Recognition of a helix-hairpin-helix protein by an antibody Fv

The surface covered by the binder consisted of short helical stretches and their connecting loops, where exposed aromatic rings lay among glutamates and accessible backbone groups. It belonged to a helix-hairpin-helix domain-containing protein from Actinomycetes, and the sequence used may represent a single domain.

Target sequence: MARPHERRQRRAEARRILDRDPALARELRIGRPDLPRQFDDGGLVDINHVPVAILATLPGFTPELAERVARSRDEHHGFAFVQELEVYANLPGGLADELAERLVFLR

Starting antibody Fv: VH: EVQLQQSGGELAKPGASVKMSCKSSGYTSTNQLFHWAKQAAGAGLEWIGYIFDDNGFIAYNAAFKGKATLAADKSSSTAYMAAAALTSEDSAVYYCARDQHGRLAYWGQGTTLTVSS VL: DVLMTQAPLTLPVSLGDQASISCRSSQALTYSSGNTPFEWYLQKPGQSPALLIYKVSNRASGVPDRFSGSGSGTDFTLKISRVEAEDLGVYYCFQRFKRRATFGGGTKLEIK

Computed backbone of the complex, before any changes:
Amino acid sequence: MARPHERRQRRAEARRILDRDPALARELRIGRPDLPRQFDDGGLVDINHVPVAILATLPGFTPELAERVARSRDEHHGFAFVQELEVYANLPGGLADELAERLVFLR
Amino acid sequence: EVQLQQSGGELAKPGASVKMSCKSSGYTSTNQLFHWAKQAAGAGLEWIGYIFDDNGFIAYNAAFKGKATLAADKSSSTAYMAAAALTSEDSAVYYCARDQHGRLAYWGQGTTLTVSS
Amino acid sequence: DVLMTQAPLTLPVSLGDQASISCRSSQALTYSSGNTPFEWYLQKPGQSPALLIYKVSNRASGVPDRFSGSGSGTDFTLKISRVEAEDLGVYYCFQRFKRRATFGGGTKLEIK
């Protein structure tokens, strides 16, 4: 209970930084668990920039799905919002909705 | 059961501006992607664009850039479309639709805009 | 933008006939993932449009199995195996490839 609540609070803070100060969000490496950083963003994943290996750690992602999403993001020049995963990457029904709290879509 | 309620019909003079709304209601737990389409009398559907209410991302049909402006207010689950410099060619029914799971499953009832000639 | 061309513009039929409506895109609509964001909508007289088919061939909830979609590349077809009175209206193809969506010009299905 307390751990999920703390994670939601950290994600909300990280999203406020993304909205208000994109340069700071980049400096803090929000959404980049693959990079060295001190800021705890509550487990956000930047679907547009993380390595395929990080995509494969997402709930419901097989290695094959992670590779498909990575190819689709290249073809689409990144995703702008969660529904694009379903439409353009053919993500299984409802999985994108389950992941919406975890995903950010940085340029 | 998602429902989309559009604002009432509009009568405008040439050169005026209009802003119409599309309110989403029913069970909806997350972010919404709204599309807009135009249908002039006796004509087919024309896609105008979409807006994602969470981050404000917009895509426009090139033909409607500069004519239409999309906006959304996530807290009220309402999308807006404004049009400026109206001419009789802007007279049409304007529909909103909600994109869910890669399909336009929910449509509003339409807002009729009449621009006097 | 992708141009979507439908044929015929008007399709008069008798009840019980098979109907076939074509839609051609000015470019291919399939991602390397295999996804093809191509849809069919029906607008019945006096109503808002309603989804019939998504991803080329998948029927939306509540759509009878007499409706079938097919196609690949740039050529797509909607078939109605036995037309009923409730099928009257205008059929639109729709694509949403790469953030730029387009409707076809419409095909009006009417009873002779």
């Amino acid at each position: 209970m307390a751990r999920p609540h703390e994670r939601r609070q950290r994600r909300a803070e990280a999203r406020r930084i993304l909205d208000r100060d994109p340069a700071l969000a980049r400096e803090l490496r929000i959404g980049r668990p693959d990079l060295p950083r001190q800021f705890d963003d509550g487990g956000l994943v930047d679907i547009n920039h993380v390595p395929v290996a990080i995509l494969a750690t997402l709930p419901g992602f097989t290695p094959e799905l992670a590779e498909r999403v990575a190819r689709s993001r290249d073809e689409h020049h990144g995703f702008a919002f969660v529904q694009e995963l379903e439409v353009y990457a053919n993500l299984p029904g409802g999985l994108a909705d389950e992941l919406a709290e975890r995903l950010v879509f940085l340029r | 059961e998602v429902q989309l309620q559009q604002s009432g019909g509009e009568l405008a003079k040439p050169g005026a501006s209009v802003k119409m709304s599309c309110k989403s209601s029913g069970y909806t737990s997350t972010n919404q992607l709204f599309h807009w389409a135009k249908q002039a009398a006796g004509a087919g559907l024309e896609w105008i664009g979409y807006i994602f209410d969470d981050n404000g991302f917009i895509a426009y049909n090139a033909a409607f850039k500069g004519k239409a402006t999309l906006a959304a207010d996530k807290s009220s689950s309402t999308a807006y479309m404004a049009a400026a410099a109206l001419t009789s060619e802007d007279s049409a029914v304007y529909y909103c639709a909600r994109d869910q799971h890669g399909r336009l499953a929910y449509w509003g009832q339409g807002t009729t805009l009449t621009v006097s000639s | 933008d992708v141009l979507m061309t439908q044929a015929p513009l008007t399709l008069p039929v008798s009840l019980g006939d098979q109907a076939s409506i074509s839609c051609r895109s000015s470019q291919a609509l399939t991602y390397s993932s295999g996804n093809t964001p191509f849809e069919w909508y029906l607008q019945k007289p006096g109503q808002s449009p309603a989804l019939l088919i998504y991803k080329v061939s998948n029927r939306a909830s509540g759509v009878p199995d007499r409706f079938s979609g097919s196609g690949s590349g740039t050529d797509f077809t909607l078939k109605i195996s036995r037309v009923e009175a409730e099928d009257l209206g205008v059929y639109y193809c729709f694509q949403r490839f790469k953030r730029r969506a387009t409707f076809g010009g419409g095909t009006k299905l009417e009873i002779k």

All structures were computed, and every statement about binding is a prediction from a modeled interface rather than a measurement. Numbering runs sequentially along each chain, not by an antibody convention. Binder residues carry the prefix VH or VL, and residues without a prefix belong to the target.

In the starting model, VH gathered around Phe81 and reached Glu86, while VL covered Glu75, Val87, Tyr88 and Asn90. Each variant was made from, and compared with, the best design so far, called the reference.

(1) VL Arg99, in CDR-L3, was changed to Gly. The arginine had rested against His76, formed a salt bridge with Glu84 and hydrogen-bonded to the Gly78 backbone, while its own backbone bonded to Tyr88. In predicted affinity, the variant came out far behind the reference. It could not be placed reliably on the target, probably because glycine gave up every side-chain interaction and made the loop more flexible.

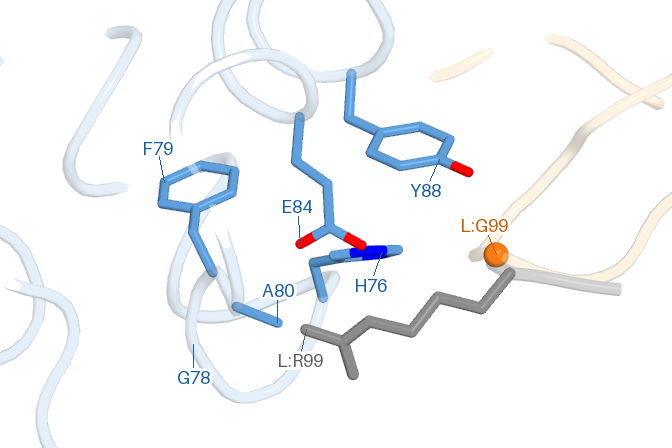
VL Arg99 to Gly, overlaid on the reference pose near His76, Gly78, Glu84 and Tyr88, with the old residue gray, the new one orange and the target blue. Dashes in these pictures mark polar contacts in a single prediction; only those that persist from model to model count as bonds in the text.

(2) VH His101, in CDR-H3, was changed to Lys. The histidine had lain against Glu86 and hydrogen-bonded to it. Modeling suggested that the binder lost affinity, and its position became uncertain. A positive charge near a glutamate was apparently insufficient; the compact ring may have fitted better than a long, flexible chain.

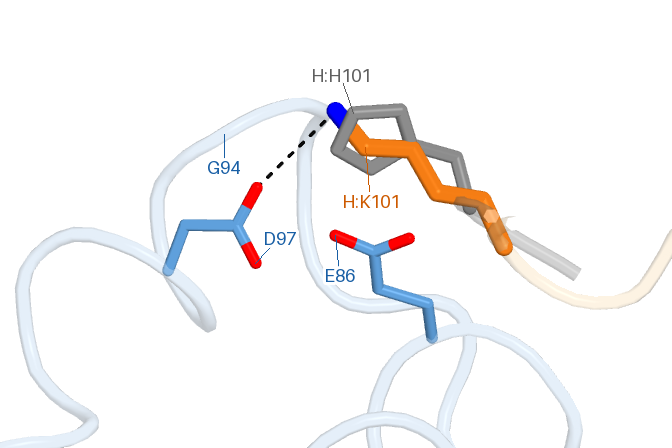
VH His101 to Lys, with Glu86, Gly94 and Asp97.

(3) This variant combined VH Phe52 to Gln, VH Phe57 to Leu, VH Gly102 to Met and VL Lys55 to His. Both phenylalanines had touched Phe81, the first also meeting Gln83 and the second Ala80. The glycine had grazed Glu86 and Val87, and the lysine had hydrogen-bonded to Asn90. With these changes, computed affinity fell steeply. No dependable complex emerged, leaving lost aromatic packing and crowding by methionine as possible causes.

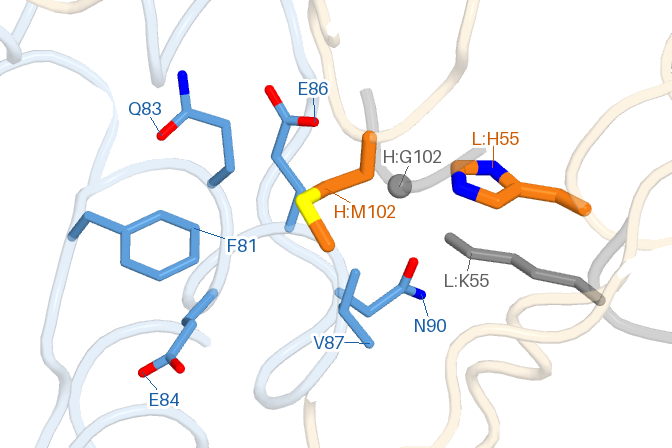
VH Gly102 to Met and VL Lys55 to His, with Glu86, Val87 and Asn90.

(4) The changes were VH Asn31 to Tyr, VH Phe57 to Trp, VL Ser32 to Tyr and VL Arg99 to Leu. The original residues had, respectively, brushed Gln83, covered Ala80 and Phe81, hydrogen-bonded to Glu75 and paired with Glu84. The predicted direction of binding was sharply downward, and the new contacts were unresolved. Leucine could not form the salt bridge, although the added aromatic bulk may also have contributed.

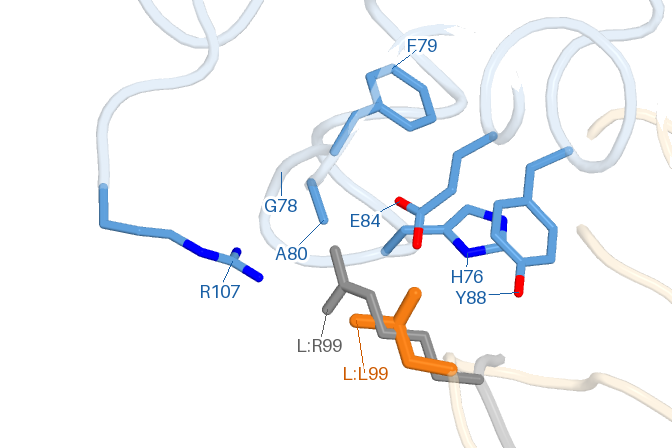
VL Arg99 to Leu, with His76, Gly78, Glu84 and Tyr88.

(5) VL Ser32 to Leu was paired with VL Arg99 to Lys, altering the partners of Glu75 and Glu84, respectively. Were these changes made, the model predicted, recognition would deteriorate greatly. No trustworthy binding geometry was found. Retaining the positive charge was not enough here, perhaps because lysine lacked arginine's planar array of hydrogen-bond donors, or because leucine offered Glu75 no hydroxyl.

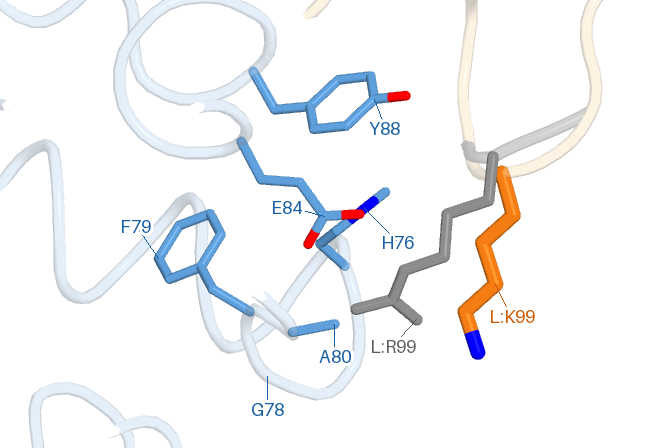
VL Arg99 to Lys, overlaid on the reference pose near Gly78, Glu84 and Tyr88.

(6) This variant carried VH Leu33 to Lys, VL Ser33 to Met, VL Arg96 to Pro and VL Arg99 to Pro. The leucine had touched Phe81, and the serine had met Arg68 and the Tyr88 backbone. Both arginines had hydrogen-bonded to Tyr88 through their main chains. Set against the reference, its modeled affinity came out far behind, with no settled orientation. Proline restricts the backbone and lacks an amide hydrogen, so CDR-L3 may have been distorted; a charge beside Phe81 was another plausible cost.

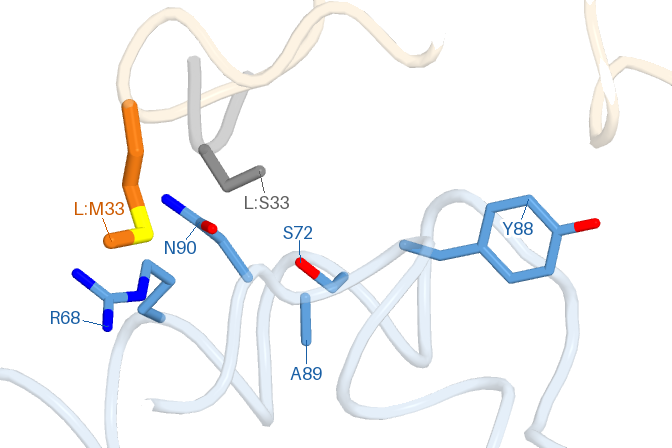
VL Ser33 to Met, overlaid on the reference pose near Arg68, Tyr88 and Ala89.

(7) VH Asn55 to Arg accompanied VL Lys98 to Ser. The asparagine had hydrogen-bonded to the Ala80 backbone, whereas the lysine had only skimmed Glu75, His76 and Tyr88. Modeling suggested that the binder lost much of its affinity. The interface could not be defined. Arginine may have been too long to replace a short amide against the target's backbone, but neither change was tested alone.

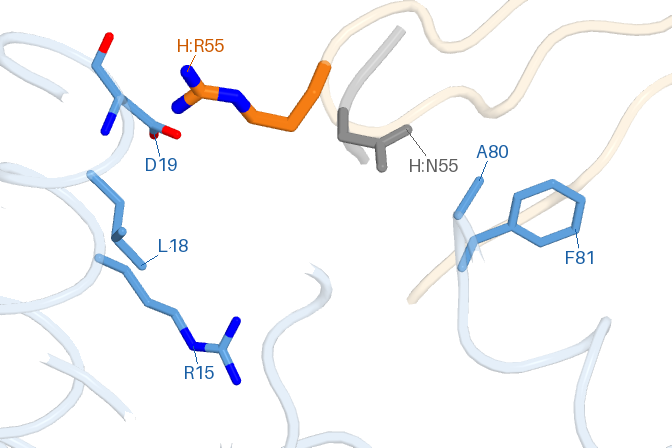
VH Asn55 to Arg, overlaid on the reference pose near Arg15, Asp19, Ala80 and Phe81.

(8) VH Tyr50 to Leu was combined with VL Arg99 to Asn. Both original residues had engaged Glu84, and the tyrosine had also leaned on Phe81. The binder's predicted affinity fell with this modification, and its placement was doubtful. Glu84 was probably served poorly by a nonpolar leucine and a short, neutral asparagine.

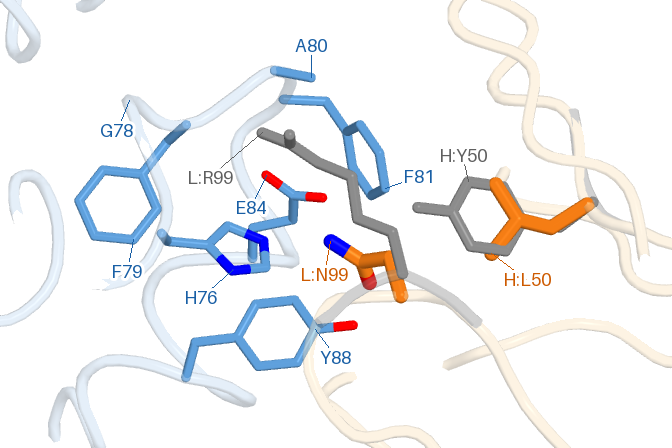
VL Arg99 to Asn and VH Tyr50 to Leu, overlaid on the reference pose near Phe81, Glu84 and Tyr88.

(9) The changes were VL Tyr31 to Val and VL Arg99 to Tyr, at positions that had packed against Tyr88 and paired with Glu84, respectively. The computed trend in binding was downward. No reliable contacts could be read, but a neutral ring was unlikely to replace the salt bridge, and valine may have fallen short of Tyr88.

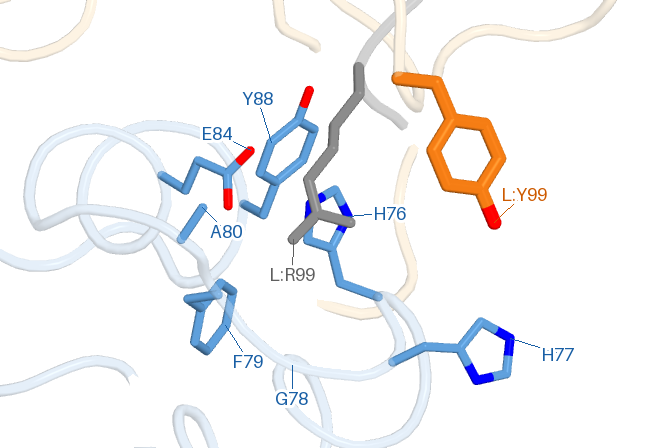
VL Arg99 to Tyr, with His76, Gly78, Glu84 and Tyr88.

(10) VH His101 to Asn was joined by VL Asn35 to Phe. The histidine had engaged Glu86, and the asparagine had hydrogen-bonded to the Val87 backbone while touching Asn90. With both changes made, recognition was expected to deteriorate. The arrangement of the complex remained unclear. Loss of the histidine ring may have mattered, as may phenylalanine's inability to supply a side-chain hydrogen bond.

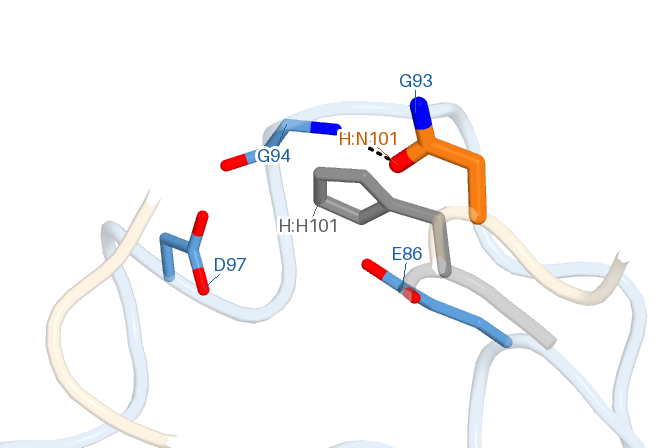
VH His101 to Asn, with Glu86, Gly93, Gly94 and Asp97.

(11) This variant combined VH Leu33 to Met, VH Gly102 to Tyr, VL Ser32 to Leu and VL Arg99 to Trp. The VH residues had touched Phe81 and grazed Glu86 and Val87; the VL residues had bonded to Glu75 and Glu84. Its predicted affinity trailed far behind that of the reference, and no convincing complex formed. Two glutamates presumably lost polar partners, and the large rings may have crowded the interface.

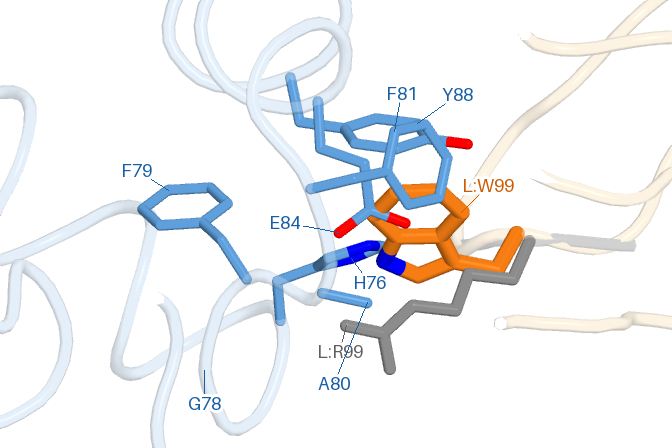
VL Arg99 to Trp, overlaid on the reference pose near His76, Phe81, Glu84 and Tyr88.

(12) VH Gly102, which had lightly touched Glu86 and Val87, was changed to Ala. Modeling suggested that the binder gained affinity, and this variant replaced the starting design as the reference. Alanine made the same marginal contacts, but VL Pro37 now packed against Val87. The benefit may therefore have been indirect, with the methyl group restraining CDR-H3 or adjusting the fit nearby.

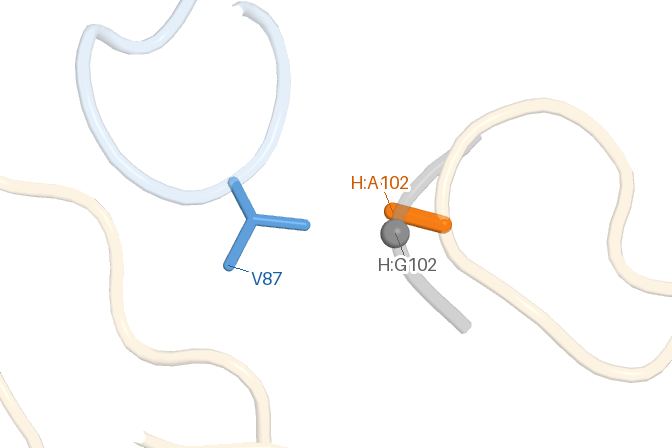
VH Gly102 to Ala, with Val87.

(13) VH Phe52 to His was paired with VL Arg100 to Lys. The phenylalanine had rested on Phe81, while the arginine had made no lasting contact with the target. Through these changes the computed affinity rose, and both were carried forward. Histidine kept the contact with Phe81 and added a hydrogen bond to Gln83. A polar ring plausibly suited this boundary between aromatic and polar surface, although the VL change could also have contributed.

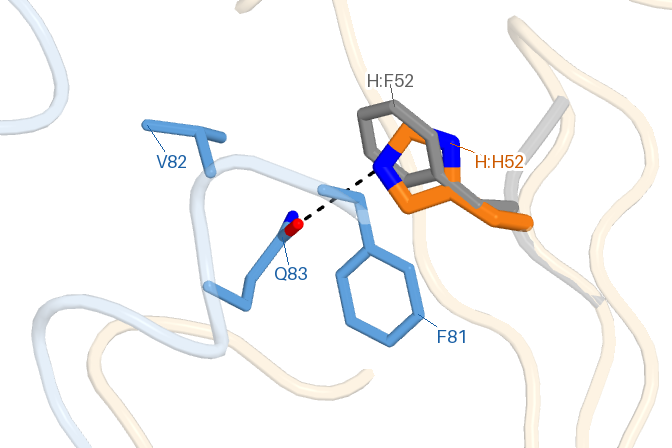
VH Phe52 to His, with Phe81, Val82 and Gln83.

(14) VL Phe38, which had no persistent contact with the target, was changed to Leu. Predicted binding showed no clear movement, and the change was not kept. Leucine likewise stayed off the target. Elsewhere, a hydrogen bond from VH His101 to Glu86 disappeared, suggesting that this bond contributed little by itself.

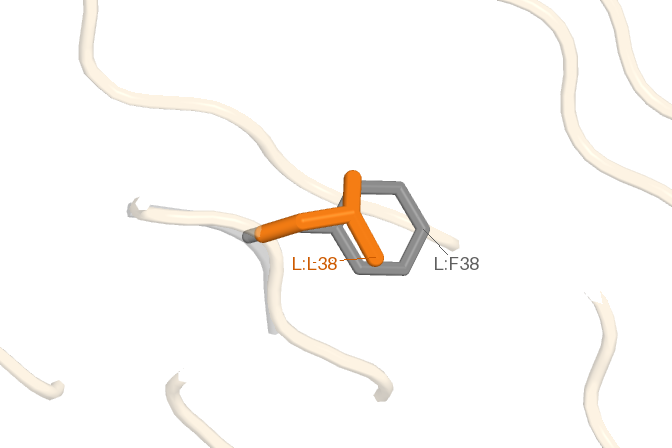
VL Phe38 to Leu, with no target residue near enough to be drawn.

(15) The changes were VH Leu33 to Tyr, VH Phe57 to Asn, VL Tyr31 to Phe and VL Ser33 to Thr. The VH pair had covered Ala80, Phe81 and Gln83. The tyrosine had touched His76, Val87 and Tyr88, and the serine had met Arg68 and Ala89 while bonding to the Tyr88 backbone. Were all four made, recognition was predicted to deteriorate, so the reference stood. Both new VH residues still touched Phe81, and the phenylalanine met Glu75 and Tyr88. However, asparagine missed Ala80, and threonine lay against Arg68 and Arg71 without the backbone bond. VH His101 also lost a bond to Asp97, and VL Pro37 left Val87. These losses apparently outweighed contacts gained by VH Ala102 and VL Ser32.

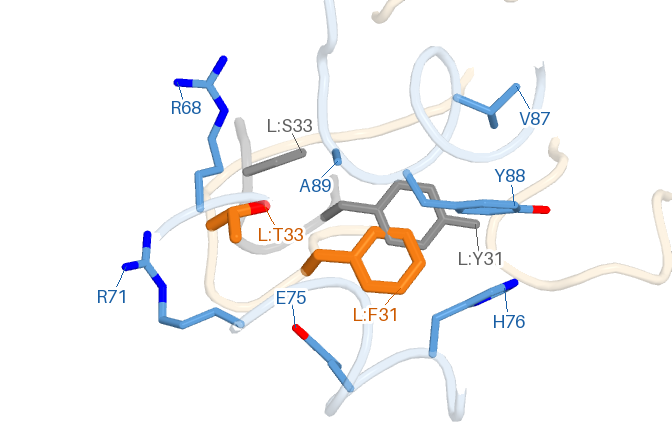
VL Ser33 to Thr and VL Tyr31 to Phe, with Arg68, Arg71, Glu75 and Tyr88.

(16) This variant carried VH Leu33 to Phe, VH Asn55 to Leu, VH Phe57 to Leu and VL Arg99 to Lys. The VH residues had engaged Ala80, Phe81 and Gln83, and the arginine had held Gly78, Glu84 and Tyr88 despite the nearby positive charge of Arg107. Its modeled affinity came out far behind that of the reference, with no well-defined binding mode. As in variant 5, lysine may have been a poor substitute, but disruption around Ala80 and Phe81 was also plausible.

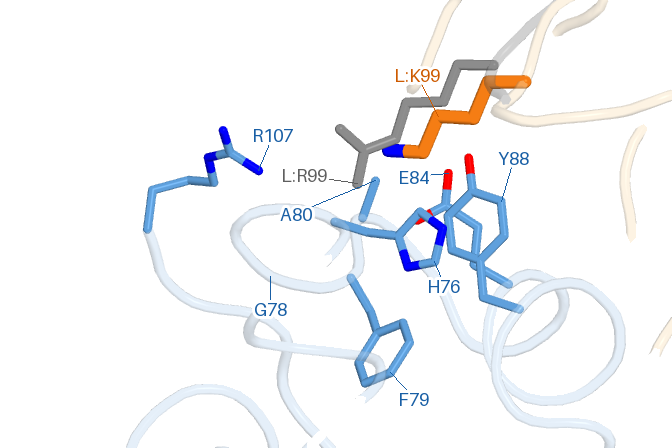
VL Arg99 to Lys, overlaid on the reference pose near Gly78, Glu84, Tyr88 and Arg107.

(17) The changes were VH Asp53 to Asn, VH Arg103 to Lys, VH Leu104 to Ile and VL Tyr31 to Leu. Only the tyrosine had consistently touched the target, at His76, Val87 and Tyr88. Modeling suggested that the binder gained affinity, and all four changes were kept. The new VH residues remained out of contact, and the leucine retained only Tyr88. VH His101 gained packing against Asp97, VH Ala102 settled on Glu86, and the VL Ser32 backbone bonded to Glu75. In exchange, VH His101 lost a hydrogen bond to Glu86, VL Pro37 left Val87, and VL Arg99 lost its packing against Glu84 while keeping the salt bridge. This mixed exchange did not clearly explain the gain.

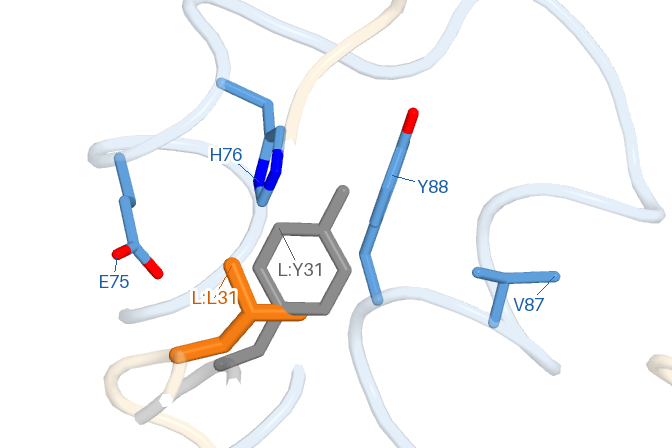
VL Tyr31 to Leu, with Glu75, His76, Val87 and Tyr88.

Variant 17 was the best design overall, with a confidently modeled interface and predicted binding far better than at the start. It had accumulated VH Phe52 to His, VH Asp53 to Asn, VH Gly102 to Ala, VH Arg103 to Lys, VH Leu104 to Ile, VL Tyr31 to Leu and VL Arg100 to Lys.

Final design: VH: EVQLQQSGGELAKPGASVKMSCKSSGYTSTNQLFHWAKQAAGAGLEWIGYIHNDNGFIAYNAAFKGKATLAADKSSSTAYMAAAALTSEDSAVYYCARDQHAKIAYWGQGTTLTVSS VL: DVLMTQAPLTLPVSLGDQASISCRSSQALTLSSGNTPFEWYLQKPGQSPALLIYKVSNRASGVPDRFSGSGSGTDFTLKISRVEAEDLGVYYCFQRFKRKATFGGGTKLEIK

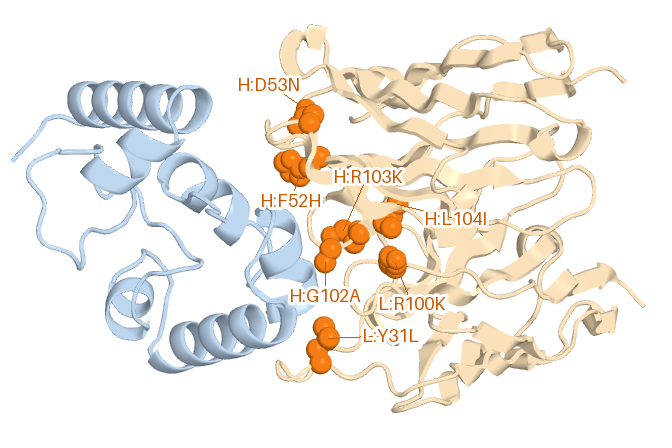
The final complex, with the target pale blue, the binder pale orange and the side chains that differ from the start shown as orange spheres.

Against this target, the predictions favored nonpolar packing around Phe81 and Tyr88, combined with polar partners for the glutamates and exposed backbone. Phe81 was enclosed by VH Leu33, VH Tyr50, VH Phe57 and VH His52, whose polar ring also bonded to Gln83. At Tyr88, the aliphatic VL Leu31 sufficed in the final combination. The clearest preference was for VL Arg99, which linked Glu84 to the target's neighboring backbone. Every variant lacking it fared worse, although only glycine was tested alone.

The favored designs also kept short polar residues: VL Ser32 for Glu75, and VL Ser33, VL Asn35 and VH Asn55 for the backbones of Tyr88, Val87 and Ala80. Beside Glu86, the predictions preferred histidine to lysine at VH position 101 and alanine to glycine at VH position 102. With less certainty, because the changes came in groups, they argued against replacing the short polar residues with bulky ones, removing rings from around Phe81, placing large side chains at VH position 102 or introducing prolines into CDR-L3.